The starting design is a nanobody modelled against a largely helical patch of Streptococcus orotate phosphoribosyltransferase.

Target: MVKGQKMVVIEDLISTGGSVLEAVAAAEREGADVLGVVAIFTYELPKADANFEASGVRLETLSNYSELIKVAKVQGYIDADGLELLKKFKANQETWQD

Starting design: QVKLEESGGGLVQAGGSLRLSCAASERPSSNYLDAWFRQAPGAEREFVAVINWGNGNTYYADSVKGRFTISRDNAKVTVYLQMNNLKREDTAVYFCAVKELGGDVLDASEYLYWGQGTQVTVSS

Co-folded model of the target and the binder:
Amino acid sequence: MVKGQKMVVIEDLISTGGSVLEAVAAAEREGADVLGVVAIFTYELPKADANFEASGVRLETLSNYSELIKVAKVQGYIDADGLELLKKFKANQETWQD
Amino acid sequence: QVKLEESGGGLVQAGGSLRLSCAASERPSSNYLDAWFRQAPGAEREFVAVINWGNGNTYYADSVKGRFTISRDNAKVTVYLQMNNLKREDTAVYFCAVKELGGDVLDASEYLYWGQGTQVTVSS
């Protein structure tokens, strides 16, 4: 029984957030007070925005897709054309739901 | 176990307003989400709006944002969809549905309980 215990759920990556939010729901059914989810990285997908916003579960991450591609350009892994392509790729992924 | 009954549909002129109700047979736990989906003839059900029963948080489809408002009345165990500035493309059967928290709130297949639907028809 974890009734009343405060918890933080730790993940490495957030794609849609569905699985981690199911884990949060399961913990809350057992009585835990889940303060939020902490992850290393999020892809910033629209489905994740919907899922976390509707749930009210706080998400904190160390990094995200937007920051990753920006740093990659500054460090020379990609050029300006590559940066625009990766932005367009993410935008197209947001329109391809499921 | 949970039964949902929609009401408030009907015929309305474009630009008009309508309020749908979804009454539930049992008060859901704080971990439940109540959503509205809609289905036009020949189309798949599409997400409209969702409200978190426990905390009142909401999320809206882009096509209805700013025009529709989802709300709840805990005492009546009822969820409402206020639809303003209705357009012809809003014509559909509107369904209310309930799921537990988790998974994909936009995915109709994850919703456990469904109402029978109420027709909304927007005329010119």

Residues are numbered sequentially along each chain, not by an antibody scheme. Every structure and every verdict on binding here comes from computation rather than measurement.

In CDR2, Asn52, Asn55 and Asn57 hydrogen-bond to the target's backbone at Ala54, Ser55 and Glu53 respectively, while Tyr59 rests on its Ala50 and Glu53. In CDR3, Gly103 bonds backbone to backbone with the target's Gly18, Asp104 forms a salt bridge with its Lys47, and Val105 and Leu106 lie along the helix bearing Lys47, Ala50 and Asn51.

Each candidate is compared with the parent, the best design so far, and its mutations are dropped unless it becomes the new parent. Mutated residues always belong to the binder, and the residues they contact to the target.

## Candidate 1: position 105

Q: Val105 in CDR3 packs against the target's Ala50 and Asn51, and its backbone hydrogen-bonds to Asn51. With glutamine in place of Val105, which way does predicted binding move?

A: Upward, and this becomes the parent. Gln105 keeps the backbone bond, adds a side-chain bond to Asn51 and packs on Ala54. Its amide probably helps by offering a polar partner that valine cannot. Nearby, the binder's Val50 now meets Ala54, and its Asn52 loses the bond to that residue.

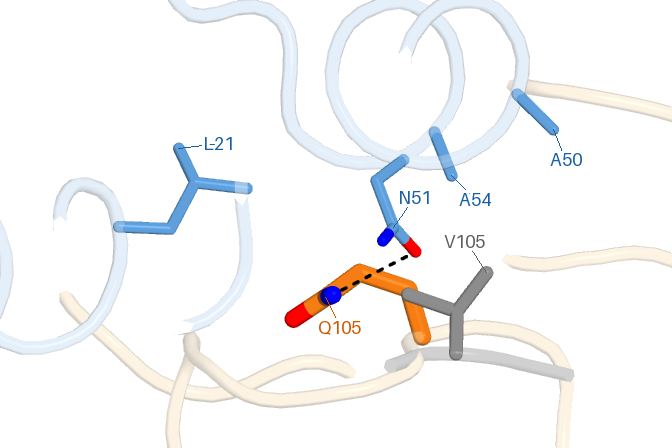
Glutamine (orange) in place of Val105 (gray), with the target's Leu21, Ala50, Asn51 and Ala54 in blue. Only one of the repeated predictions is pictured each time, with dashes for its possible hydrogen bonds; only those that persist from model to model count as bonds in the text.

## Candidate 2: position 50

Q: The binder's Val50, in CDR2, packs on the target's Ala54. Could glutamine in place of Val50 boost predicted affinity?

A: No, it likely reduces binding, and no reliable pose emerges. A longer, polar side chain may fit poorly against alanine's methyl group.

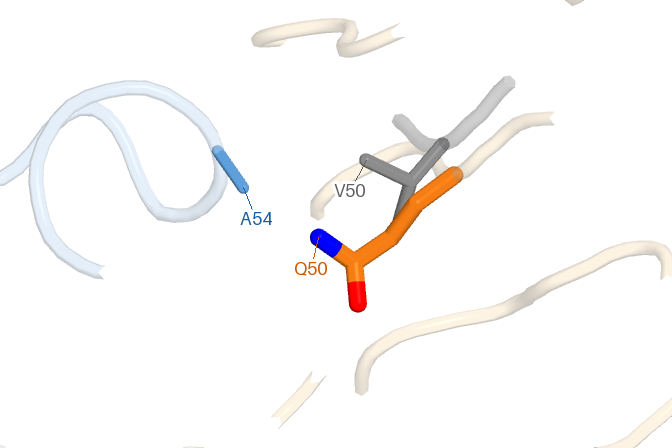
Glutamine in place of Val50, beside the target's Ala54.

## Candidate 3: position 59

Q: Tyr59 in CDR2 lies against the target's Glu53 and Ala54. Does alanine in place of Tyr59 make the modelled association less stable?

A: Yes, much less stable, with no dependable placement on the target. Removing the ring probably takes away a broad surface that rests on this helix.

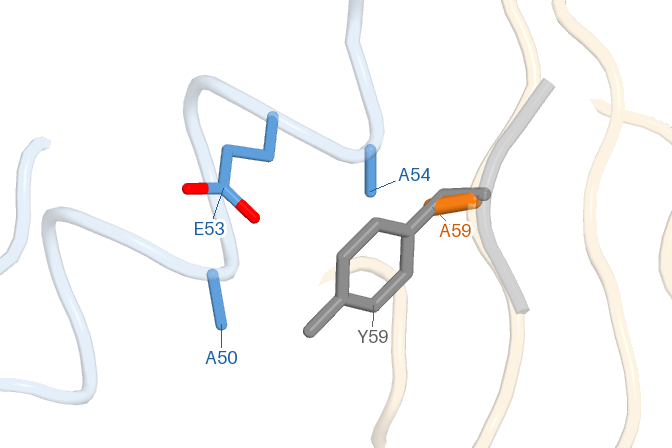
Alanine in place of Tyr59, overlaid on the parent's pose near the target's Ala50, Glu53 and Ala54.

## Candidate 4: positions 31, 52 and 59

Q: Asn31 in CDR1 grazes the target's Glu28, Asn52 bonds to its Ser55 backbone, and Tyr59 covers its Glu53 and Ala54. Where does predicted binding go with tyrosine in place of Asn31, glutamine in place of Asn52 and leucine in place of Tyr59?

A: Sharply downward, and the pose is uncertain. Losing the ring at 59 is a plausible contributor, given candidate 3, but the three mutations cannot be separated.

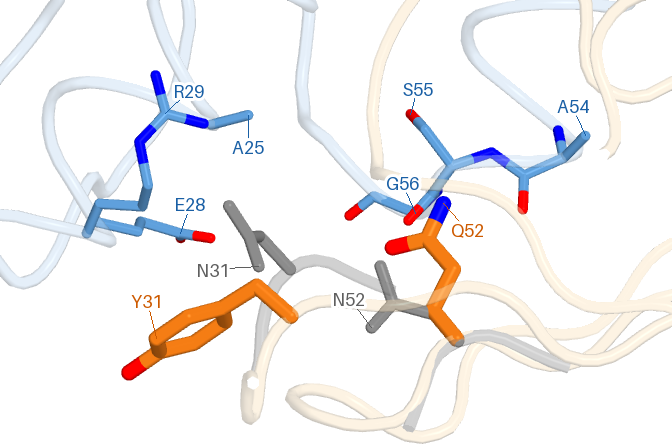
Tyrosine at 31 and glutamine at 52, overlaid on the parent's pose near the target's Glu28, Arg29 and Ser55.

## Candidate 5: positions 30, 52 and 103

Q: Ser30 in CDR1 brushes the target's Glu28, Asn52 bonds to Ser55, and the Gly103 backbone bonds to Gly18 and Asn51. Could aspartate in place of Ser30, glutamate in place of Asn52 and aspartate in place of Gly103 strengthen predicted binding?

A: No, it likely weakens greatly, leaving no trustworthy pose. Together these add negative charge to a binder facing the target's Glu22, Glu28 and Glu53, so repulsion is a reasonable guess.

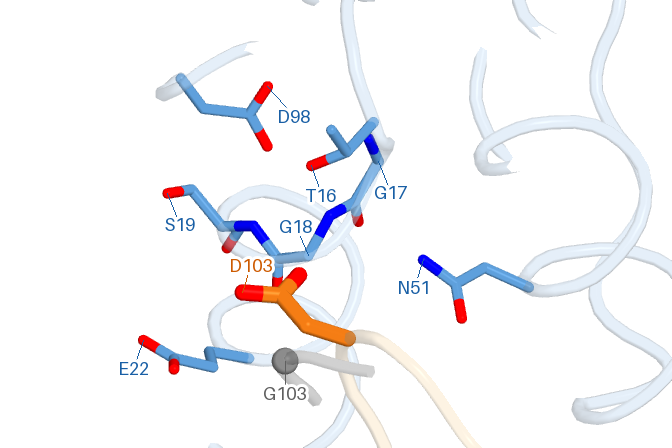
Aspartate in place of Gly103, overlaid on the parent's pose near the target's Gly18, Glu22 and Asn51.

## Candidate 6: positions 52, 57 and 101

Q: Asn52 bonds to the target's Ser55, Asn57 bonds to its Glu53 and Ala54 backbone, and Leu101 in CDR3 packs on Leu21 and Ser55. Is the modelled complex less stable with tryptophan in place of Asn52, glutamate in place of Asn57 and isoleucine in place of Leu101?

A: Yes, far less, and the binder finds no clear position. Bulk at 52, charge near Glu53 or altered branching at 101 could each be responsible.

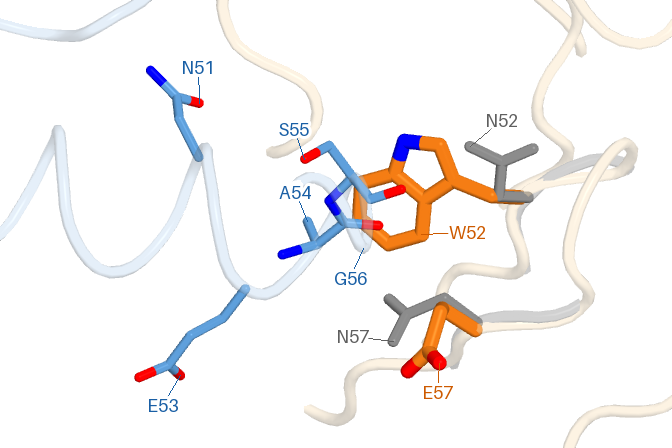
Tryptophan at 52 and glutamate at 57, overlaid on the parent's pose near the target's Glu53, Ala54 and Ser55.

## Candidate 7: positions 30, 103 and 104

Q: Ser30 skims the target's Glu28, Gly103 bonds to Gly18 and Asn51, and Asp104 pairs with Lys47. How does predicted binding shift with asparagine in place of Ser30, alanine in place of Gly103 and phenylalanine in place of Asp104?

A: It falls steeply, without a convincing pose. Phenylalanine cannot form the salt bridge to Lys47, a likely cost, though that mutation is not tested alone.

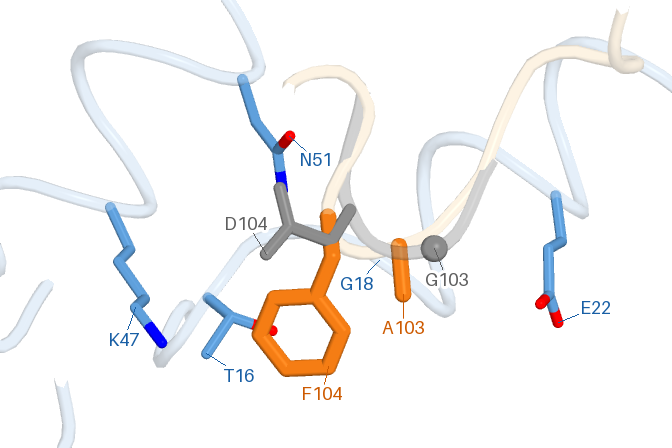
Alanine at 103 and phenylalanine at 104, with the target's Gly18, Lys47 and Asn51.

## Candidate 8: position 102

Q: Gly102 in CDR3 makes only glancing contact with the target's Gly18, Leu21 and Glu22. Could asparagine in place of Gly102 raise predicted affinity?

A: No, it likely lowers it greatly, and the model cannot place the binder with confidence. Such light contacts do not explain the loss. The loop may need glycine's backbone freedom, or have no room for a side chain here.

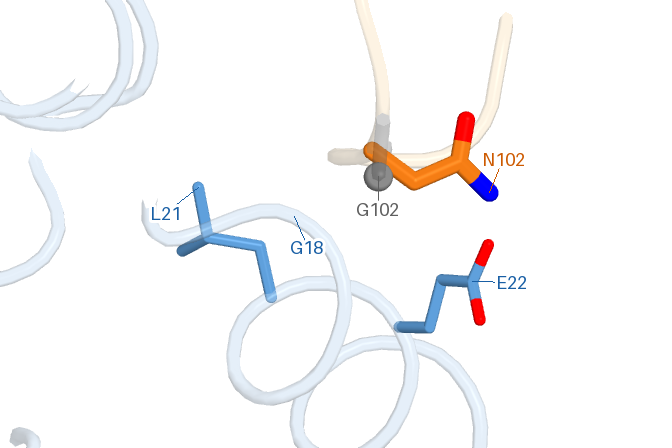
Asparagine in place of Gly102, with the target's Gly18, Leu21 and Glu22.

## Candidate 9: positions 100, 101 and 105

Q: Glu100 in CDR3 packs on the target's Ala25 and forms a salt bridge with Arg29, Leu101 touches Leu21 and Ser55, and Gln105 bonds to Asn51. Do isoleucine in place of Glu100, phenylalanine in place of Leu101 and valine in place of Gln105 destabilize the modelled association?

A: Yes, it becomes less stable, and its geometry is unresolved. Valine undoes the gain of candidate 1 and isoleucine cannot pair with Arg29, so both may contribute.

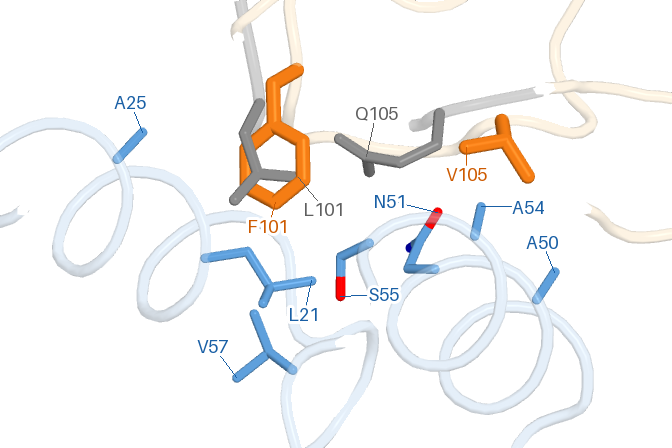
Phenylalanine at 101 and valine at 105, with the target's Leu21, Asn51 and Ser55.

## Candidate 10: position 52

Q: Asn52 hydrogen-bonds to the target's Ser55 backbone. With leucine in place of Asn52, which direction does predicted binding take?

A: Downward, with no reliable pose. Leucine is similar in size but nonpolar, which may suit the exposed backbone at this helix end poorly.

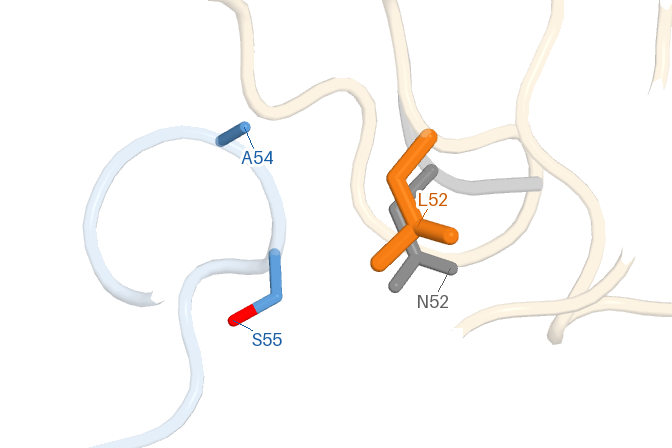
Leucine in place of Asn52, beside the target's Ala54 and Ser55.

## Candidate 11: position 52

Q: The parent still has Asn52 bonded to the target's Ser55. Could serine in place of Asn52 improve predicted binding?

A: No, it likely reduces it. Ser52 only grazes Ala54 and Ser55, and the binder's Asn57 loses its bond to Ala54. Serine is polar but apparently too short to engage this surface.

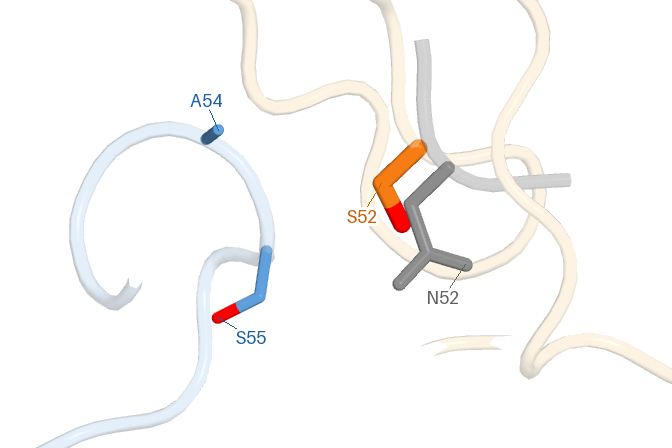
Serine in place of Asn52, beside the target's Ala54 and Ser55.

## Candidate 12: positions 57, 58 and 105

Q: Asn57 bonds to the target's Glu53 and Ala54, Thr58 in CDR2 brushes Glu53, and Gln105 bonds to Asn51. Is the predicted complex less stable with phenylalanine in place of Asn57, asparagine in place of Thr58 and lysine in place of Gln105?

A: Yes, by a wide margin, and no firm pose appears. Losing the amides at 57 and 105 may matter, as may bringing lysine near the target's Lys47.

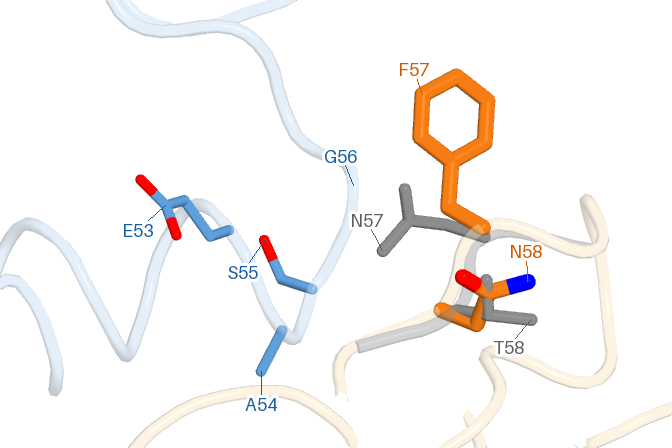
Phenylalanine at 57 and asparagine at 58, overlaid on the parent's pose near the target's Glu53, Ala54 and Gly56.

## Candidate 13: position 59

Q: Tyr59 packs on the target's Glu53 and Ala54. Which way does valine in place of Tyr59 move predicted binding?

A: Downward, though less than alanine does. Val59 still touches Ala50, Glu53 and Ala54. New hydrogen bonds form elsewhere, but the binder's Val50 and Asn57 lose their contacts with Ala54. Valine probably replaces only part of the ring's packing surface.

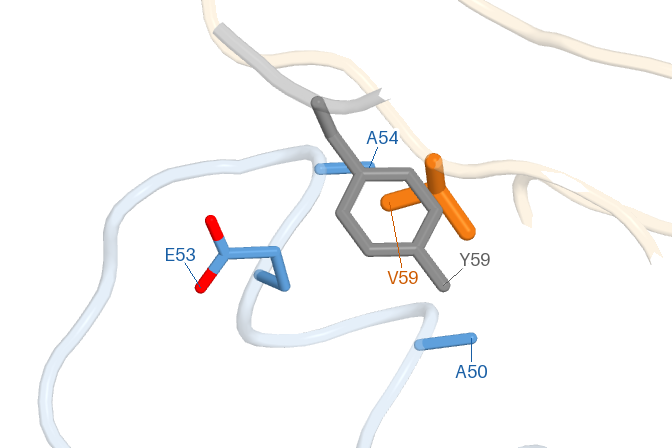
Valine in place of Tyr59, with the target's Ala50, Glu53 and Ala54.

## Candidate 14: positions 31, 58 and 103

Q: Asn31 and Thr58 lightly touch the target's Glu28 and Glu53 respectively, and Gly103 bonds to Gly18 and Asn51. Could serine in place of Asn31, proline in place of Thr58 and phenylalanine in place of Gly103 boost predicted affinity?

A: No, binding likely stays level, and the parent is kept. Ser31 packs on Ala25 and Glu28, while Pro58 makes no steady contact. Phe103 lies against Gly18, Ser19 and Glu22, keeping the backbone bond to Asn51 but not to Gly18. New packing may offset lost bonds, and position 103 evidently has room for a ring.

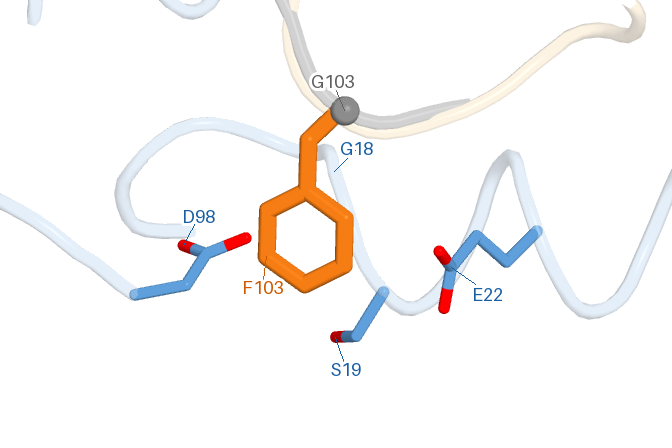
Phenylalanine in place of Gly103, with the target's Gly18, Ser19 and Glu22.

## Candidate 15: position 100

Q: Glu100 packs on the target's Ala25 and pairs with its Arg29. Does lysine in place of Glu100 make the modelled association less stable?

A: Yes, much less, with no credible pose. Reversing the charge probably turns attraction to Arg29 into repulsion.

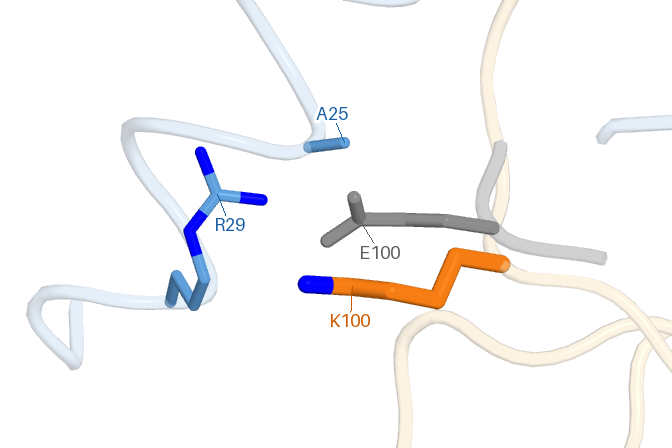
Lysine in place of Glu100, with the target's Ala25 and Arg29.

## Candidate 16: positions 31, 102 and 103

Q: Asn31 grazes the target's Glu28, Gly102 skims Gly18, Leu21 and Glu22, and Gly103 bonds to Gly18 and Asn51. Where does predicted binding go with aspartate in place of Asn31, leucine in place of Gly102 and serine in place of Gly103?

A: Far downward, and the placement is uncertain. Candidate 8 makes the loss of Gly102 a suspect, although an acid beside Glu28 could also hurt.

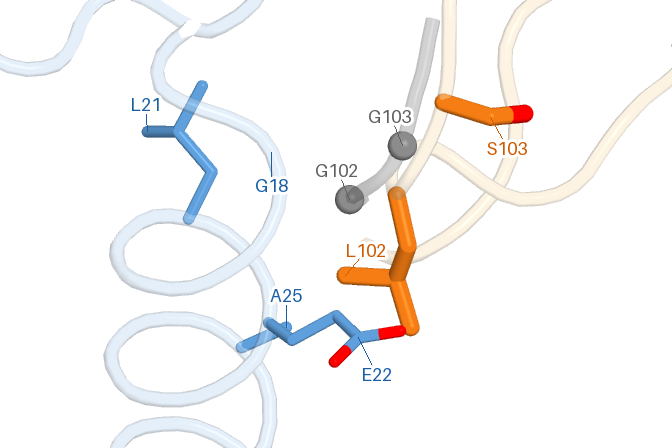
Leucine at 102 and serine at 103, with the target's Gly18, Leu21 and Glu22.

## Candidate 17: positions 31, 34 and 55

Q: Asn31 grazes the target's Glu28, Asp34 in CDR1 has no steady contact, and Asn55 in CDR2 bonds to the target's Ser55 backbone. Could tyrosine in place of Asn31, valine in place of Asp34 and arginine in place of Asn55 strengthen predicted binding?

A: Yes, it likely does, and this becomes the parent. Tyr31 packs on Ala25, Glu28 and Arg29. Arg55 forms a salt bridge with Glu28, bonds to the backbone of the target's Val34 and packs on Gly56. The binder's own Val34 still makes no steady contact, and its Asn57 loses its backbone partners. The ring and the charge pair plausibly outweigh that loss, but no mutation can be credited alone.

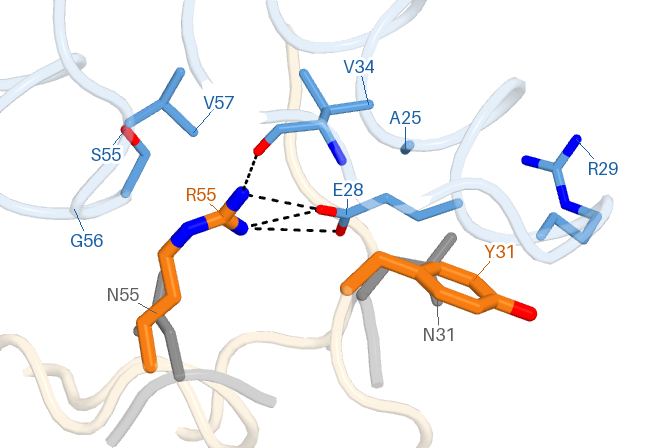
Tyrosine at 31 and arginine at 55, with the target's Ala25, Glu28, Arg29, Val34 and Gly56.

## Candidate 18: positions 52, 57 and 59

Q: Asn52 now bonds to and packs on the target's Ser55, Asn57 touches Gly56, and Tyr59 covers Ala50, Glu53 and Ala54. Do aspartate in place of Asn52, phenylalanine in place of Asn57 and leucine in place of Tyr59 destabilize the predicted complex?

A: Yes, severely, and no dependable pose remains. The missing tyrosine ring is again a suspect, and aspartate may sit badly near backbone carbonyls.

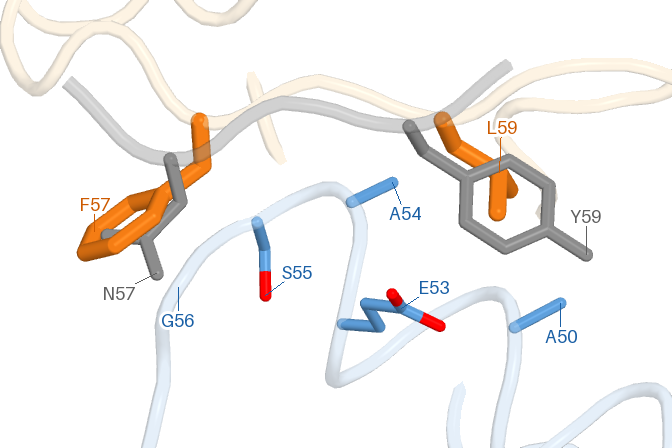
Phenylalanine at 57 and leucine at 59, with the target's Ala50, Glu53, Ala54 and Gly56.

## Candidate 19: position 52

Q: Asn52 hydrogen-bonds to the target's Ser55 backbone and packs against that residue. With glutamine in place of Asn52, which way does predicted binding move?

A: Upward, and the mutation is kept. Gln52 packs on Ser55 but lacks the hydrogen bond, so the contacts do not explain the gain. Both this mutation and Tyr31 appear in candidate 4, where a different parent and the loss of Tyr59 may account for the contrasting result.

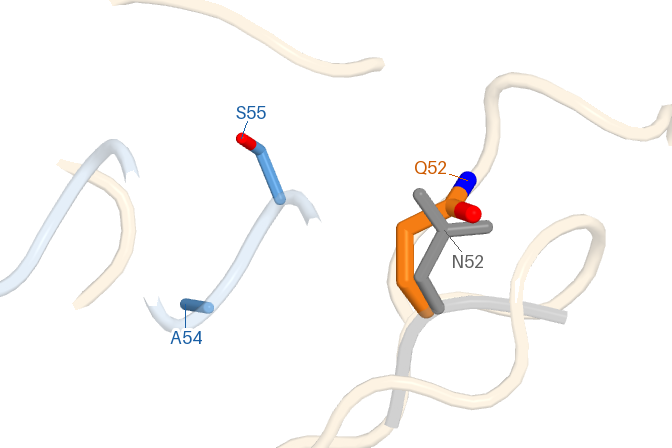
Glutamine in place of Asn52, beside the target's Ala54 and Ser55.

## What the target wants

Candidate 19 is the best design overall, carrying Tyr31, Val34, Gln52, Arg55 and Gln105. It is predicted to bind far better than the start, though its modelled interface is only moderately certain.

Final design: QVKLEESGGGLVQAGGSLRLSCAASERPSSYYLVAWFRQAPGAEREFVAVIQWGRGNTYYADSVKGRFTISRDNAKVTVYLQMNNLKREDTAVYFCAVKELGGDQLDASEYLYWGQGTQVTVSS

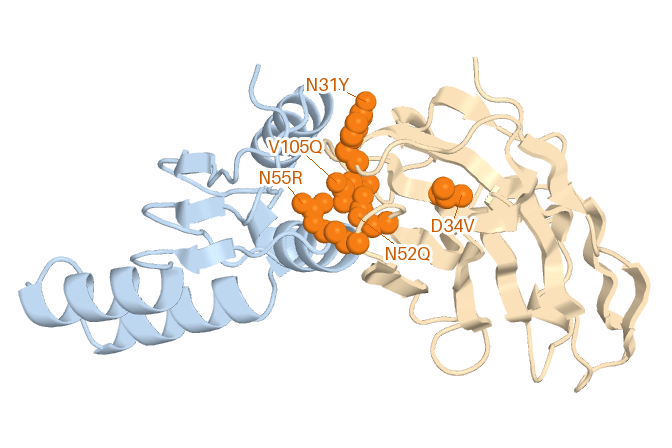
The final complex, with the target pale blue, the binder pale orange and the side chains that differ from the start as orange spheres.

The predictions favor matched charges: acids at binder positions 100 and 104 for the target's Arg29 and Lys47, and arginine at 55 for its Glu28. They favor tyrosine at 59 over the target's Ala50, Glu53 and Ala54, and at 31 over its Ala25, Glu28 and Arg29. Evidence for positions 31, 55 and 104 comes only from combined mutations.

Glutamine is preferred at 105, facing the target's Asn51, and at 52, facing its Ser55. The best design also keeps Val50, Asn57, Leu101 against the target's Leu21, and Gly102, while position 103 can accept a ring in at least one combination.

The predictions argue against lysine at 100, smaller side chains at 59, leucine or serine at 52, glutamine at 50 and replacing Gly102. Less certainly, they discourage new acids near the target's glutamates.